# Reviewing a nanobody against a bacterial Mut7-C ubiquitin domain

The nanobody covers a largely hydrophobic patch of strands and loops on its target, a bacterial ubiquitin Mut7-C domain-containing protein. Exposed phenylalanines form the middle of this surface, with basic residues on one side and a glycine-rich tail on the other.

Target sequence: MKLTVKCFATLMPLTPPGGSLEFHGTDVCDLLRQLSIPESEARIIFVNGIGVEKDALLHDGDRVGIFPPVGGG

Starting nanobody (VHH): QVQLQESGGGLVQAGGSLRLSCAASGNINSIIYMGWYRQAPGKEREFVAGIVREYIFYADSVKGRFTISRDNAKNTVYLQMNSLKPEDTAVYYCAADDLETFGEYWGQGTQVTVSS

Predicted complex (target, then binder):
Amino acid sequence: MKLTVKCFATLMPLTPPGGSLEFHGTDVCDLLRQLSIPESEARIIFVNGIGVEKDALLHDGDRVGIFPPVGGG
Amino acid sequence: QVQLQESGGGLVQAGGSLRLSCAASGNINSIIYMGWYRQAPGKEREFVAGIVREYIFYADSVKGRFTISRDNAKNTVYLQMNSLKPEDTAVYYCAADDLETFGEYWGQGTQVTVSS
């Protein structure tokens, strides 16, 4: 499936080039694994503008926003 | 459409302070993220500080010196910059994102110049 992914704050450099990603998993945890982002470094997740937990399922065309832990950026 | 207007930039001596403002207008009800970025001559734009809901983030280079805040009644985000250094010299940009459509909105930028 294809996702649009944007990483924010100190994670900004980890955004996929062009913001687009061919995703080979099922949930947010799988996405973080594919991006090589440790779960401890991705605290706040939005899917299509809605805050989700890391076990949320992803679907083709989803827009995923990823933020680090608070305070550390 | 969302419009962002920065203000408060200027020339200041090292050790000084400035307060930047970013006022948002237009279809702002869906804006979830607002942040500050900066770009020095010959460098890429870099993250400075950001707010999403109640969560606040800072770049390591500005922690303890800069404070981001938001006034929801005015739809305005502020950046209080204290203990300014020459390396803080840049054009500072306000950005917003609704996190739903990934419609990025940027202000025109405000120049901050810190002299030694």
């Amino acid at each position: 499936m294809k996702l649009t992914v944007k990483c924010f704050a100190t994670l900004m450099p980890l955004t996929p080039p062009g913001g687009s990603l061919e995703f080979h998993g099922t949930d947010v945890c799988d996405l973080l694994r594919q991006l090589s982002i440790p779960e401890s470094e991705a605290r706040i997740i939005f899917v299509n503008g809605i805050g989700v937990e890391k076990d949320a399922l992803l679907h083709d065309g989803d827009r995923v926003g990823i933020f680090p832990p608070v305070g550390g950026g | 459409q969302v419009q962002l207007q920065e203000s408060g930039g200027g020339l200041v001596q090292a050790g000084g302070s400035l307060r930047l403002s970013c006022a948002a207008s237009g279809n702002i009800n869906s804006i979830i993220y607002m942040g500050w970025y900066r770009q020095a001559p010959g460098k890429e734009r870099e993250f400075v500080a950001g707010i999403v809901r109640e969560y606040i983030f800072y770049a390591d280079s500005v922690k303890g010196r800069f404070t981001i805040s938001r006034d929801n009644a005015k739809n305005t985000v502020y950046l209080q910059m204290n203990s300014l250094k020459p390396e803080d010299t840049a054009v500072y940009y306000c950005a917003a994102d609704d996190l739903e459509t990934f419609g990025e909105y940027w202000g025109q930028g405000t120049q901050v110049t810190v002299s030694s």

All structures and binding changes here are a model's predictions, not experimental observations. Numbering runs sequentially along each chain rather than following an antibody scheme. Substitutions are always in the nanobody, and target residues are labelled as such.

## The central phenylalanines and their rim

The first variant is Y33->F/Y58->H. Y33 in CDR1 rests on target F8 and F67, while Y58 in CDR2 grazes target T10 and G73. Its predicted binding is weaker than that of the starting design. F33 keeps both aromatic partners and H58 brushes target G72, but I32 loses target G49. The tyrosine hydroxyl at 33 may matter, though the contacts show no clear cause.

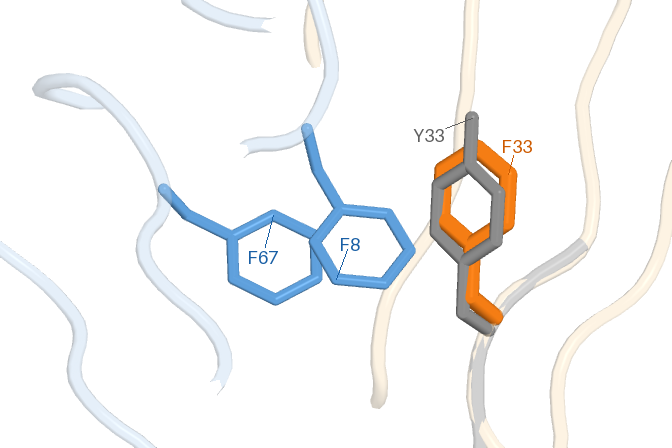
Y33->F beside target F8 and F67, with the old side chain gray, the new one orange and target residues blue. Only one of the repeated predictions is pictured each time, with dashes for its possible hydrogen bonds; the discussion ignores those that don't recur across predictions.

In M34->L/D98->N, M34 has no steady target contact and D98 in CDR3 only skims target G49. The prediction amounts to a neutral change, and the starting design stays. Neither new residue engages the target consistently, which probably explains the tolerance.

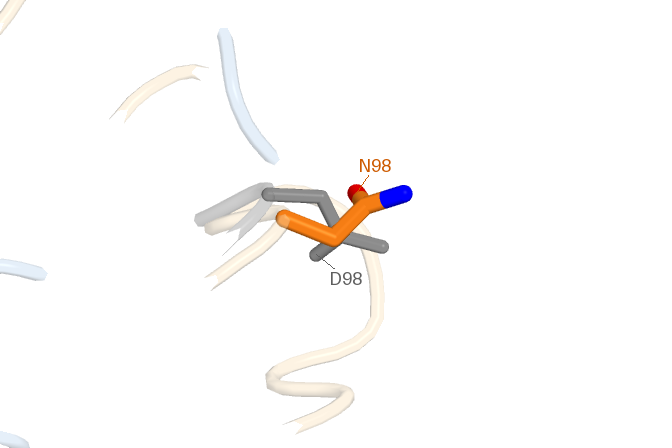
D98->N, with no target residue near enough to be drawn.

Y33->L/F102->Y alters two aromatics: Y33, on target F8 and F67, and F102 in CDR3, which lies across target T4, V5, K6, R63, V64 and G65. The predicted effect on binding is negative. The model cannot place this variant reliably, so losing a ring at 33 and adding a hydroxyl at 102 are both only possible causes.

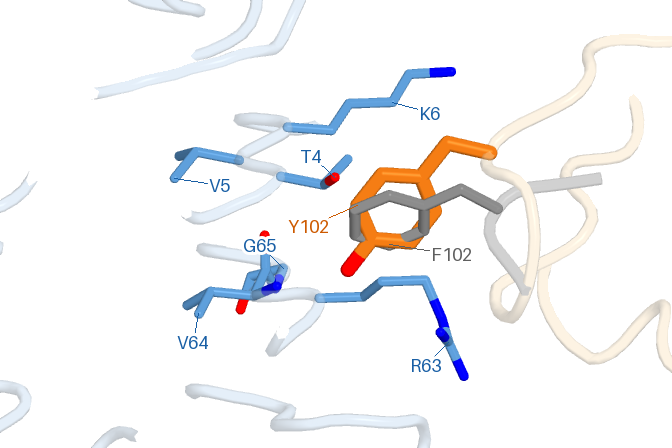
F102->Y with target T4, V5, K6, R63, V64 and G65.

Next is R53->L/Y58->S/L99->K/E104->M. R53 leans on target F46, Y58 is peripheral, and E104 forms a salt bridge with target K6. L99 sits among target F8, F46 and F67, its backbone hydrogen-bonded to that of target G49. The calculations indicate that this set strongly disfavors complex formation. No trustworthy pose emerges. Putting a charge among phenylalanines and removing a salt bridge could both be costly.

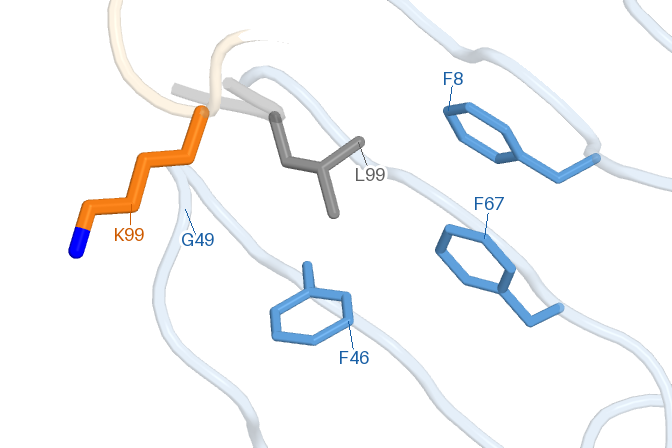
L99->K with target F8, F46, G49 and F67.

Y58->H/E100->K changes the rim, where Y58 grazes target T10 and G73, and E100 rests against target N48. In the model this looks like a better binder than the starting design, and both substitutions are carried forward. H58 skims target T10, and K100 still lies against target N48. With no new interaction apparent, the contacts leave the gain unexplained.

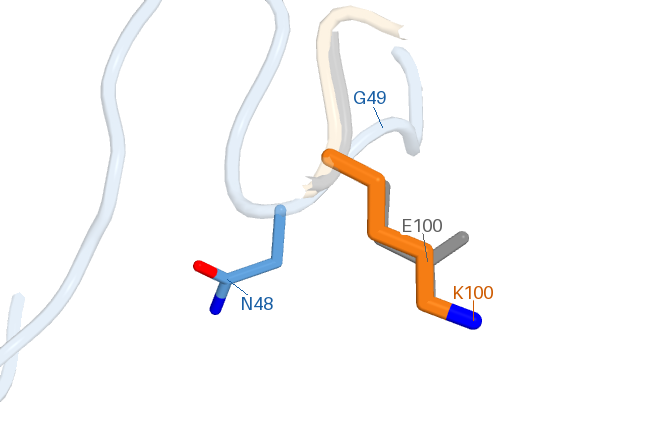
E100->K beside target N48 and G49.

## The strands bearing target K6 and R63, and the CDR2 flank

In I28->T/D97->W, I28 has no stable target contact, whereas D97 pairs with target K6 and touches target F8. Predicted recognition of the target improves over the best design so far, and both substitutions are kept. T28 stays off the interface, and W97 packs on target K6 and F8. I31 gains target F46, while I32 loses its contacts and E104 its salt bridge. The broad indole may make up for the lost charge pairs, though its effect is not isolated.

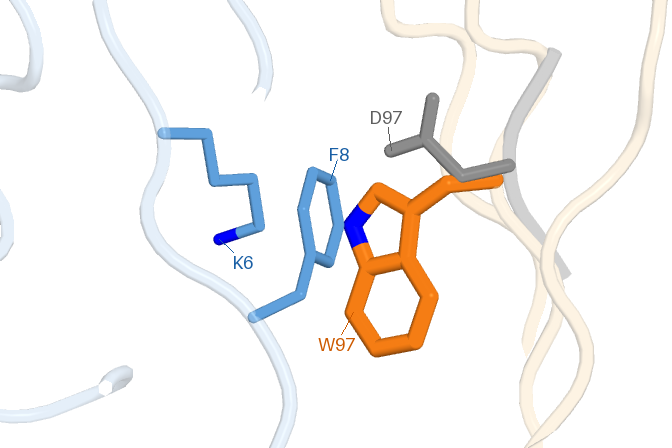
D97->W beside target K6 and F8.

Y55->W/F102->L changes Y55, which covers target I44 and V70, and F102 on the target's strands. Binding is predicted to be weaker than that of the best design so far. W55 keeps the same partners, and L102 exchanges target G65 for F8. I31 leaves target F46, F57 leaves target I44, and the backbone hydrogen bond to target R63 passes from T101 to K100. These shifts suggest a less comfortable fit in this background.

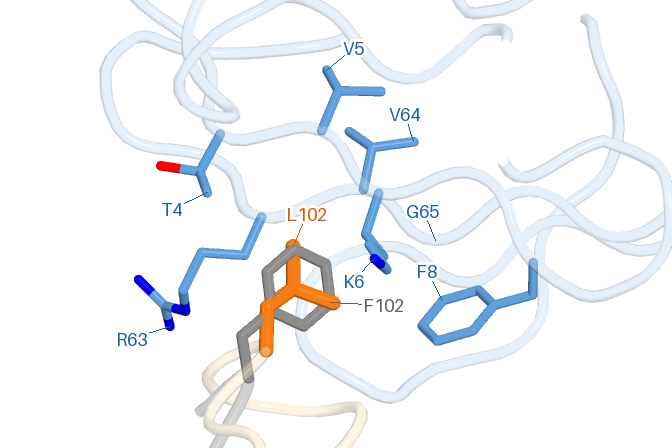
F102->L with target T4, V5, K6, F8, R63, V64 and G65.

R53->T/Y55->L/K100->H/F102->M replaces residues touching, respectively, target F46, target I44 and V70, target N48, and the strands. The computed result is a large setback. L55 holds its partners, and H100 hydrogen-bonds to target N48 and R63, but T101 loses its own bond. T53 no longer engages the target, and M102 retains only target T4, R63 and V64. Thinner packing probably outweighs the new polar contacts.

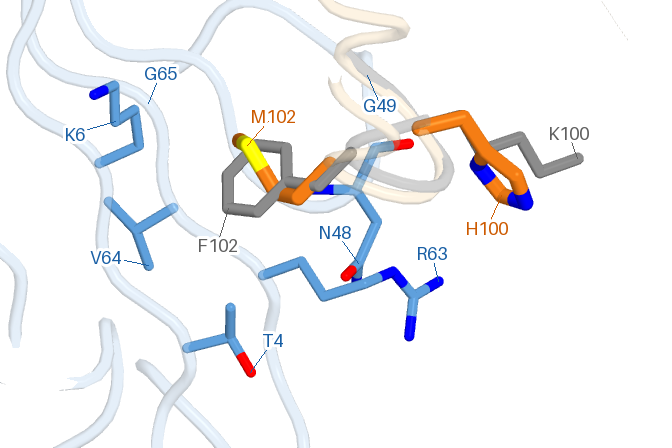
F102->M/K100->H with target T4, K6, N48, G49, R63, V64 and G65.

V52->T/I56->Y acts within CDR2, where V52 contacts target F46 and F67, and I56 shares a backbone hydrogen bond with target G71. The modelled effect on binding is strongly negative. T52 loses both rings and Y56 merely brushes the target's tail. I31 and R53 leave target F46 and T101 loses its hydrogen bond, although E104 regains its salt bridge. Threonine is about the size of valine, so its polarity may be what suits this spot poorly.

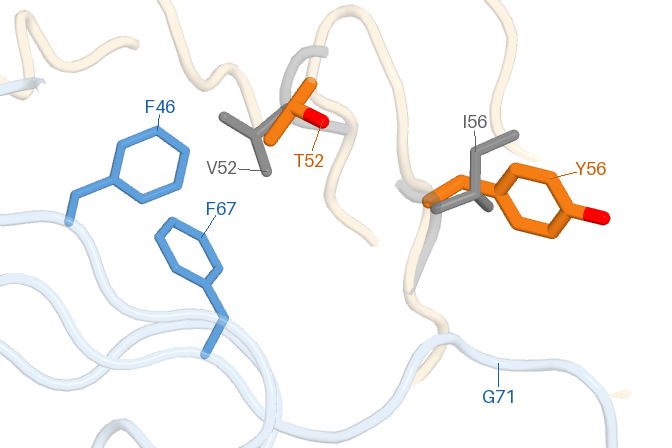
I56->Y/V52->T with target F46, F67 and G71.

T101->D/F102->L involves T101, whose backbone hydrogen-bonds to target R63, and the neighboring F102 on the strands. The calculations indicate that the pair disfavors complex formation. D101 forms no salt bridge and hardly reaches target R63, while L102 picks up target F8 but misses V5, V64 and G65. Losing the backbone bond may loosen this end of CDR3.

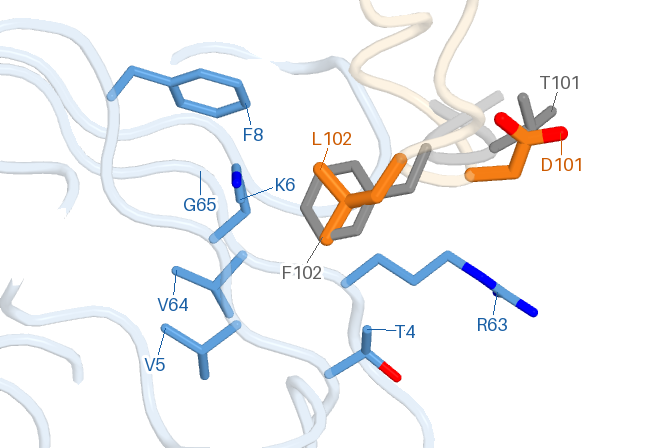
F102->L/T101->D with target T4, V5, K6, F8, R63, V64 and G65.

In I32->G/Y55->W/W97->D/F102->L, I32 by now has no steady target contact. Y55 covers target I44 and V70, W97 lies on target K6 and F8, and F102 spans the strands. This looks like a better binder than the best design so far, by prediction, and all four substitutions are carried forward. D97 and E104 both pair with target K6 again, W55 and L102 pack as they did in Y55->W/F102->L, and G32 stays off the target. Since that pair alone fared worse, the difference lies with G32, D97 or both. Perhaps L102 and W97 compete for room around target F8.

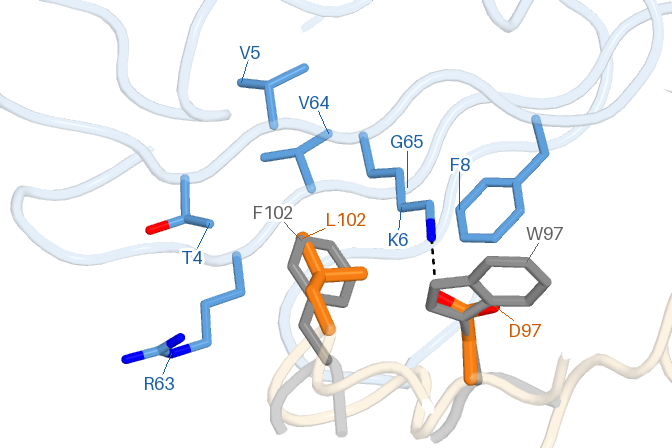
F102->L/W97->D with target T4, V5, K6, F8, R63, V64 and G65.

## CDR3 across the aromatic patch

R53->K/D97->E/L99->R/L102->A changes R53 on target F46, D97 on target K6 and F8, L99 among the phenylalanines, and L102 on the strands. Predicted recognition is far poorer than in the best design so far. The model finds no dependable pose. R53->K and D97->E preserve charge, so the charge introduced at 99 and the bulk removed at 102 are likelier causes.

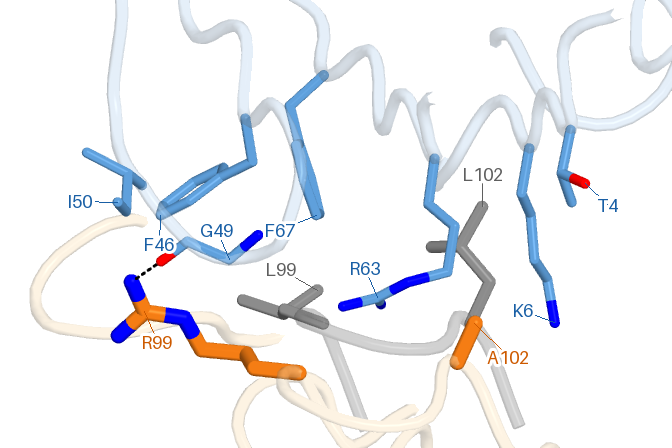
L102->A/L99->R with target T4, K6, F46, G49, I50, R63 and F67.

K100->E/L102->F restores two starting residues, replacing K100 against target N48 and L102 on the strands and target F8. Its binding is computed to be weaker than that of the best design so far. E100 still touches target N48, while F102 trades target F8 for G65. Together with Y58->H/E100->K, this hints that lysine suits position 100 better than glutamate, though neither variant isolates it.

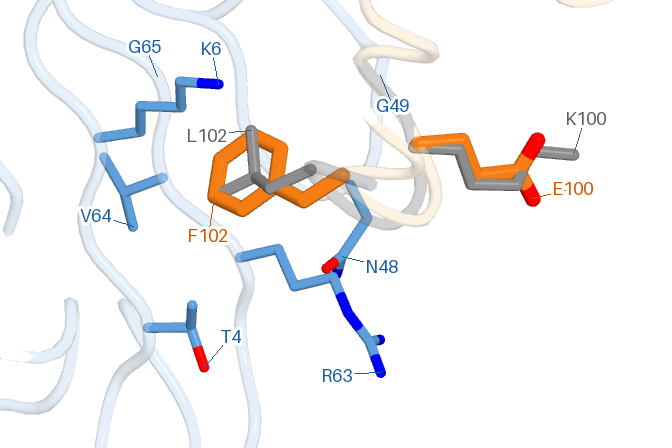
L102->F/K100->E with target T4, K6, N48, G49, R63, V64 and G65.

L99->F/K100->L replaces L99, among target F8, F46 and F67, and K100, beside target N48. In sum, the model predicts a large setback. F99 touches only target F46 and G49, without the backbone hydrogen bond, and L100 loses steady contact. T101 loses its bond too, and L102 leaves target V5 and K6. The larger ring may fit the site poorly and displace the loop.

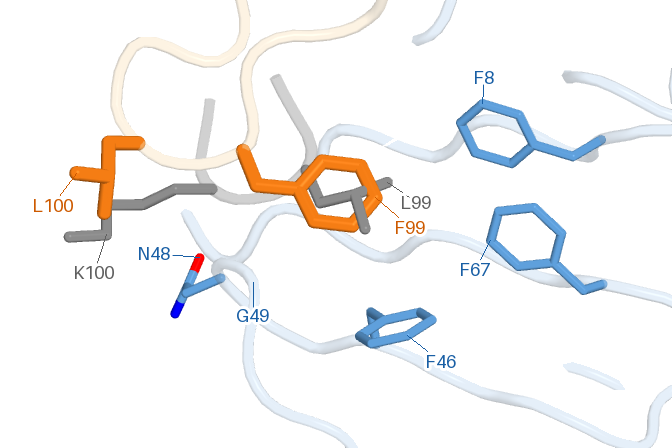
L99->F/K100->L with target F8, F46, N48, G49 and F67.

Y33->W/W55->Y/L99->V/E104->S changes Y33 on target F8 and F67, W55 on target I44 and V70, L99 in the center, and E104, paired with target K6. The expected effect on binding is strongly negative. W33 adds target A9, Y55 keeps its partners, and S104 offers a hydrogen bond in place of the salt bridge. V99 retains the backbone bond to target G49 but loses all the phenylalanines, suggesting that valine is too short. K100 also leaves target N48.

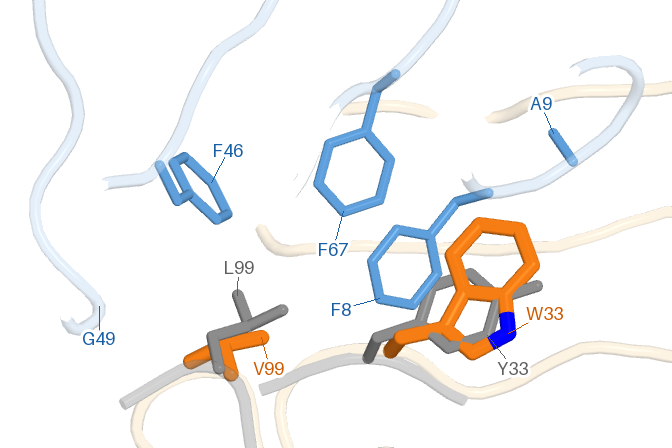
L99->V/Y33->W with target F8, A9, F46, G49 and F67.

## From the target's tail to its central face

In F57->L/L102->F, F57 of CDR2 spans target A9, F67, P68 and V70, and L102 lies on the strands. The calculations indicate that the pair strongly disfavors complex formation. L57 keeps only target V70, while F102 remains broadly packed. Y37 and R53 gain hydrogen bonds to the target's backbone, and T101 loses one. Because earlier best designs carried F102, the missing ring at 57 is the likelier cause.

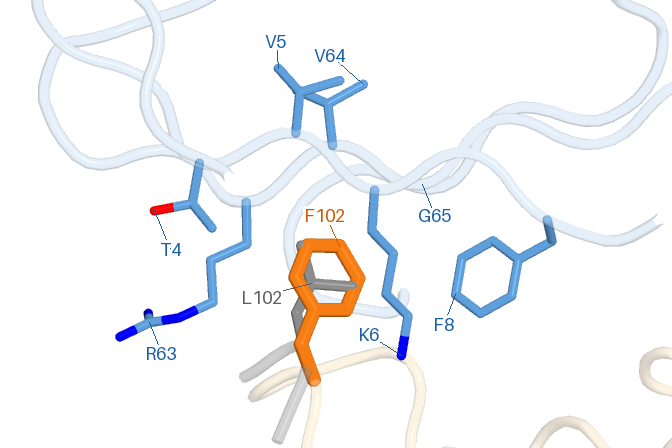
L102->F with target T4, V5, K6, F8, R63, V64 and G65.

V52->I/I56->P/K100->T/L102->N alters V52 on target F46 and F67, I56 at the fringe of the tail, K100 on target N48, and L102 on the strands. In the model it looks like a far worse binder than the best design so far. I52 and P56 preserve their contacts, but N102 has no steady partner. T100, T101 and D97 rearrange around target R63, the last forming a salt bridge. These contacts apparently cannot replace a hydrophobic side chain at 102.

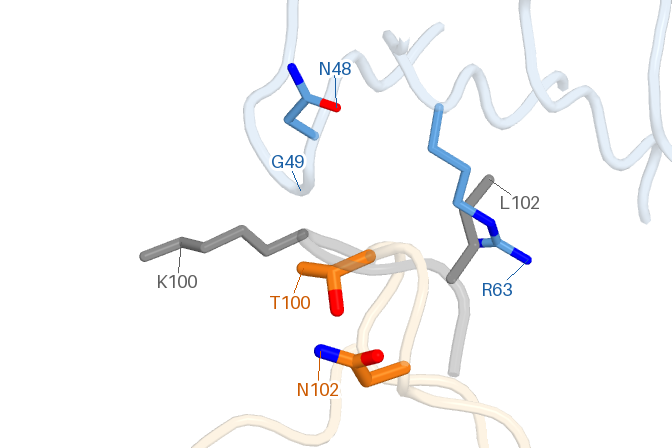
L102->N/K100->T with target N48, G49 and R63, the old binder superimposed on the new pose.

Y33->H/F57->G replaces Y33, on target F8 and F67, and F57, on target A9, F67, P68 and V70. Computed recognition is much poorer than in the best design so far. H33 keeps its partners, but G57 only grazes target G71, and L102 leaves target F8. W55 gains target P68 and P69, seemingly too little to replace the phenyl ring.

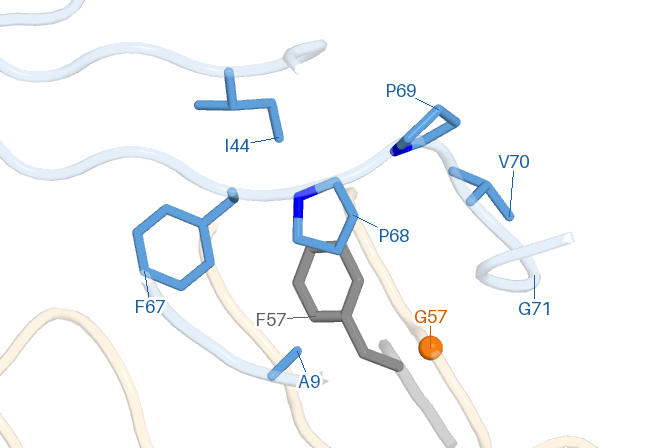
F57->G with target A9, I44, F67, P68, P69, V70 and G71.

R53->H/H58->Y/L99->P/K100->R changes R53 on target F46, H58 near target T10, L99 among the phenylalanines, and K100 on target N48. Its predicted binding is far weaker than that of the best design so far. H53, Y58 and R100 make only glancing contacts, and V52 loses target F46. P99, like valine, keeps the backbone bond to target G49 without packing on the rings, again suggesting that the bond alone is insufficient.

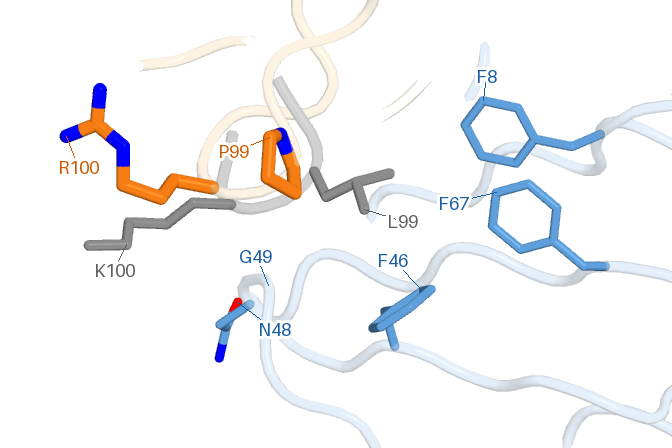
L99->P/K100->R with target F8, F46, N48, G49 and F67.

## The whole interface

The best design overall is the I32->G/Y55->W/W97->D/F102->L variant, which differs from the start by I28->T/I32->G/Y55->W/Y58->H/E100->K/F102->L. It is predicted to bind far better than the start, with a confidently modelled interface.

Final sequence: QVQLQESGGGLVQAGGSLRLSCAASGNTNSIGYMGWYRQAPGKEREFVAGIVREWIFHADSVKGRFTISRDNAKNTVYLQMNSLKPEDTAVYYCAADDLKTLGEYWGQGTQVTVSS

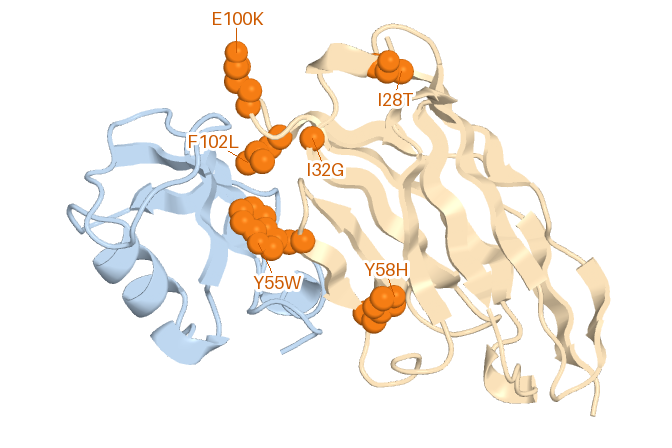
The whole final complex, with the target pale blue, the binder pale orange and side chains that differ from the start as orange spheres.

The predictions favor close hydrophobic coverage of target F8, F46 and F67, supplied by the nanobody's L99, Y33, V52 and the long side chain of R53. Toward the tail they favor phenylalanine at 57 and an aromatic at 55 over target I44 and V70. Framework Y37 and F47 extend the contact to target M12, A9 and T10.

On the strands, the model prefers leucine or phenylalanine at 102, depending on the neighbors. The best combination has L102, with D97 and E104 flanking target K6, K100 against target N48, and backbone hydrogen bonds from L99 to target G49 and from T101 to target R63. Tryptophan at 97 is also workable alongside F102.

Because every variant combines substitutions, these preferences remain inferences. The predictions argue against charged, shorter or bulkier residues at 99, small or polar ones at 102, a polar residue at 52 and loss of the ring at 57. No variant replacing Y33 improves either, and new polar contacts do not make up for lost hydrophobic packing in any design modelled here.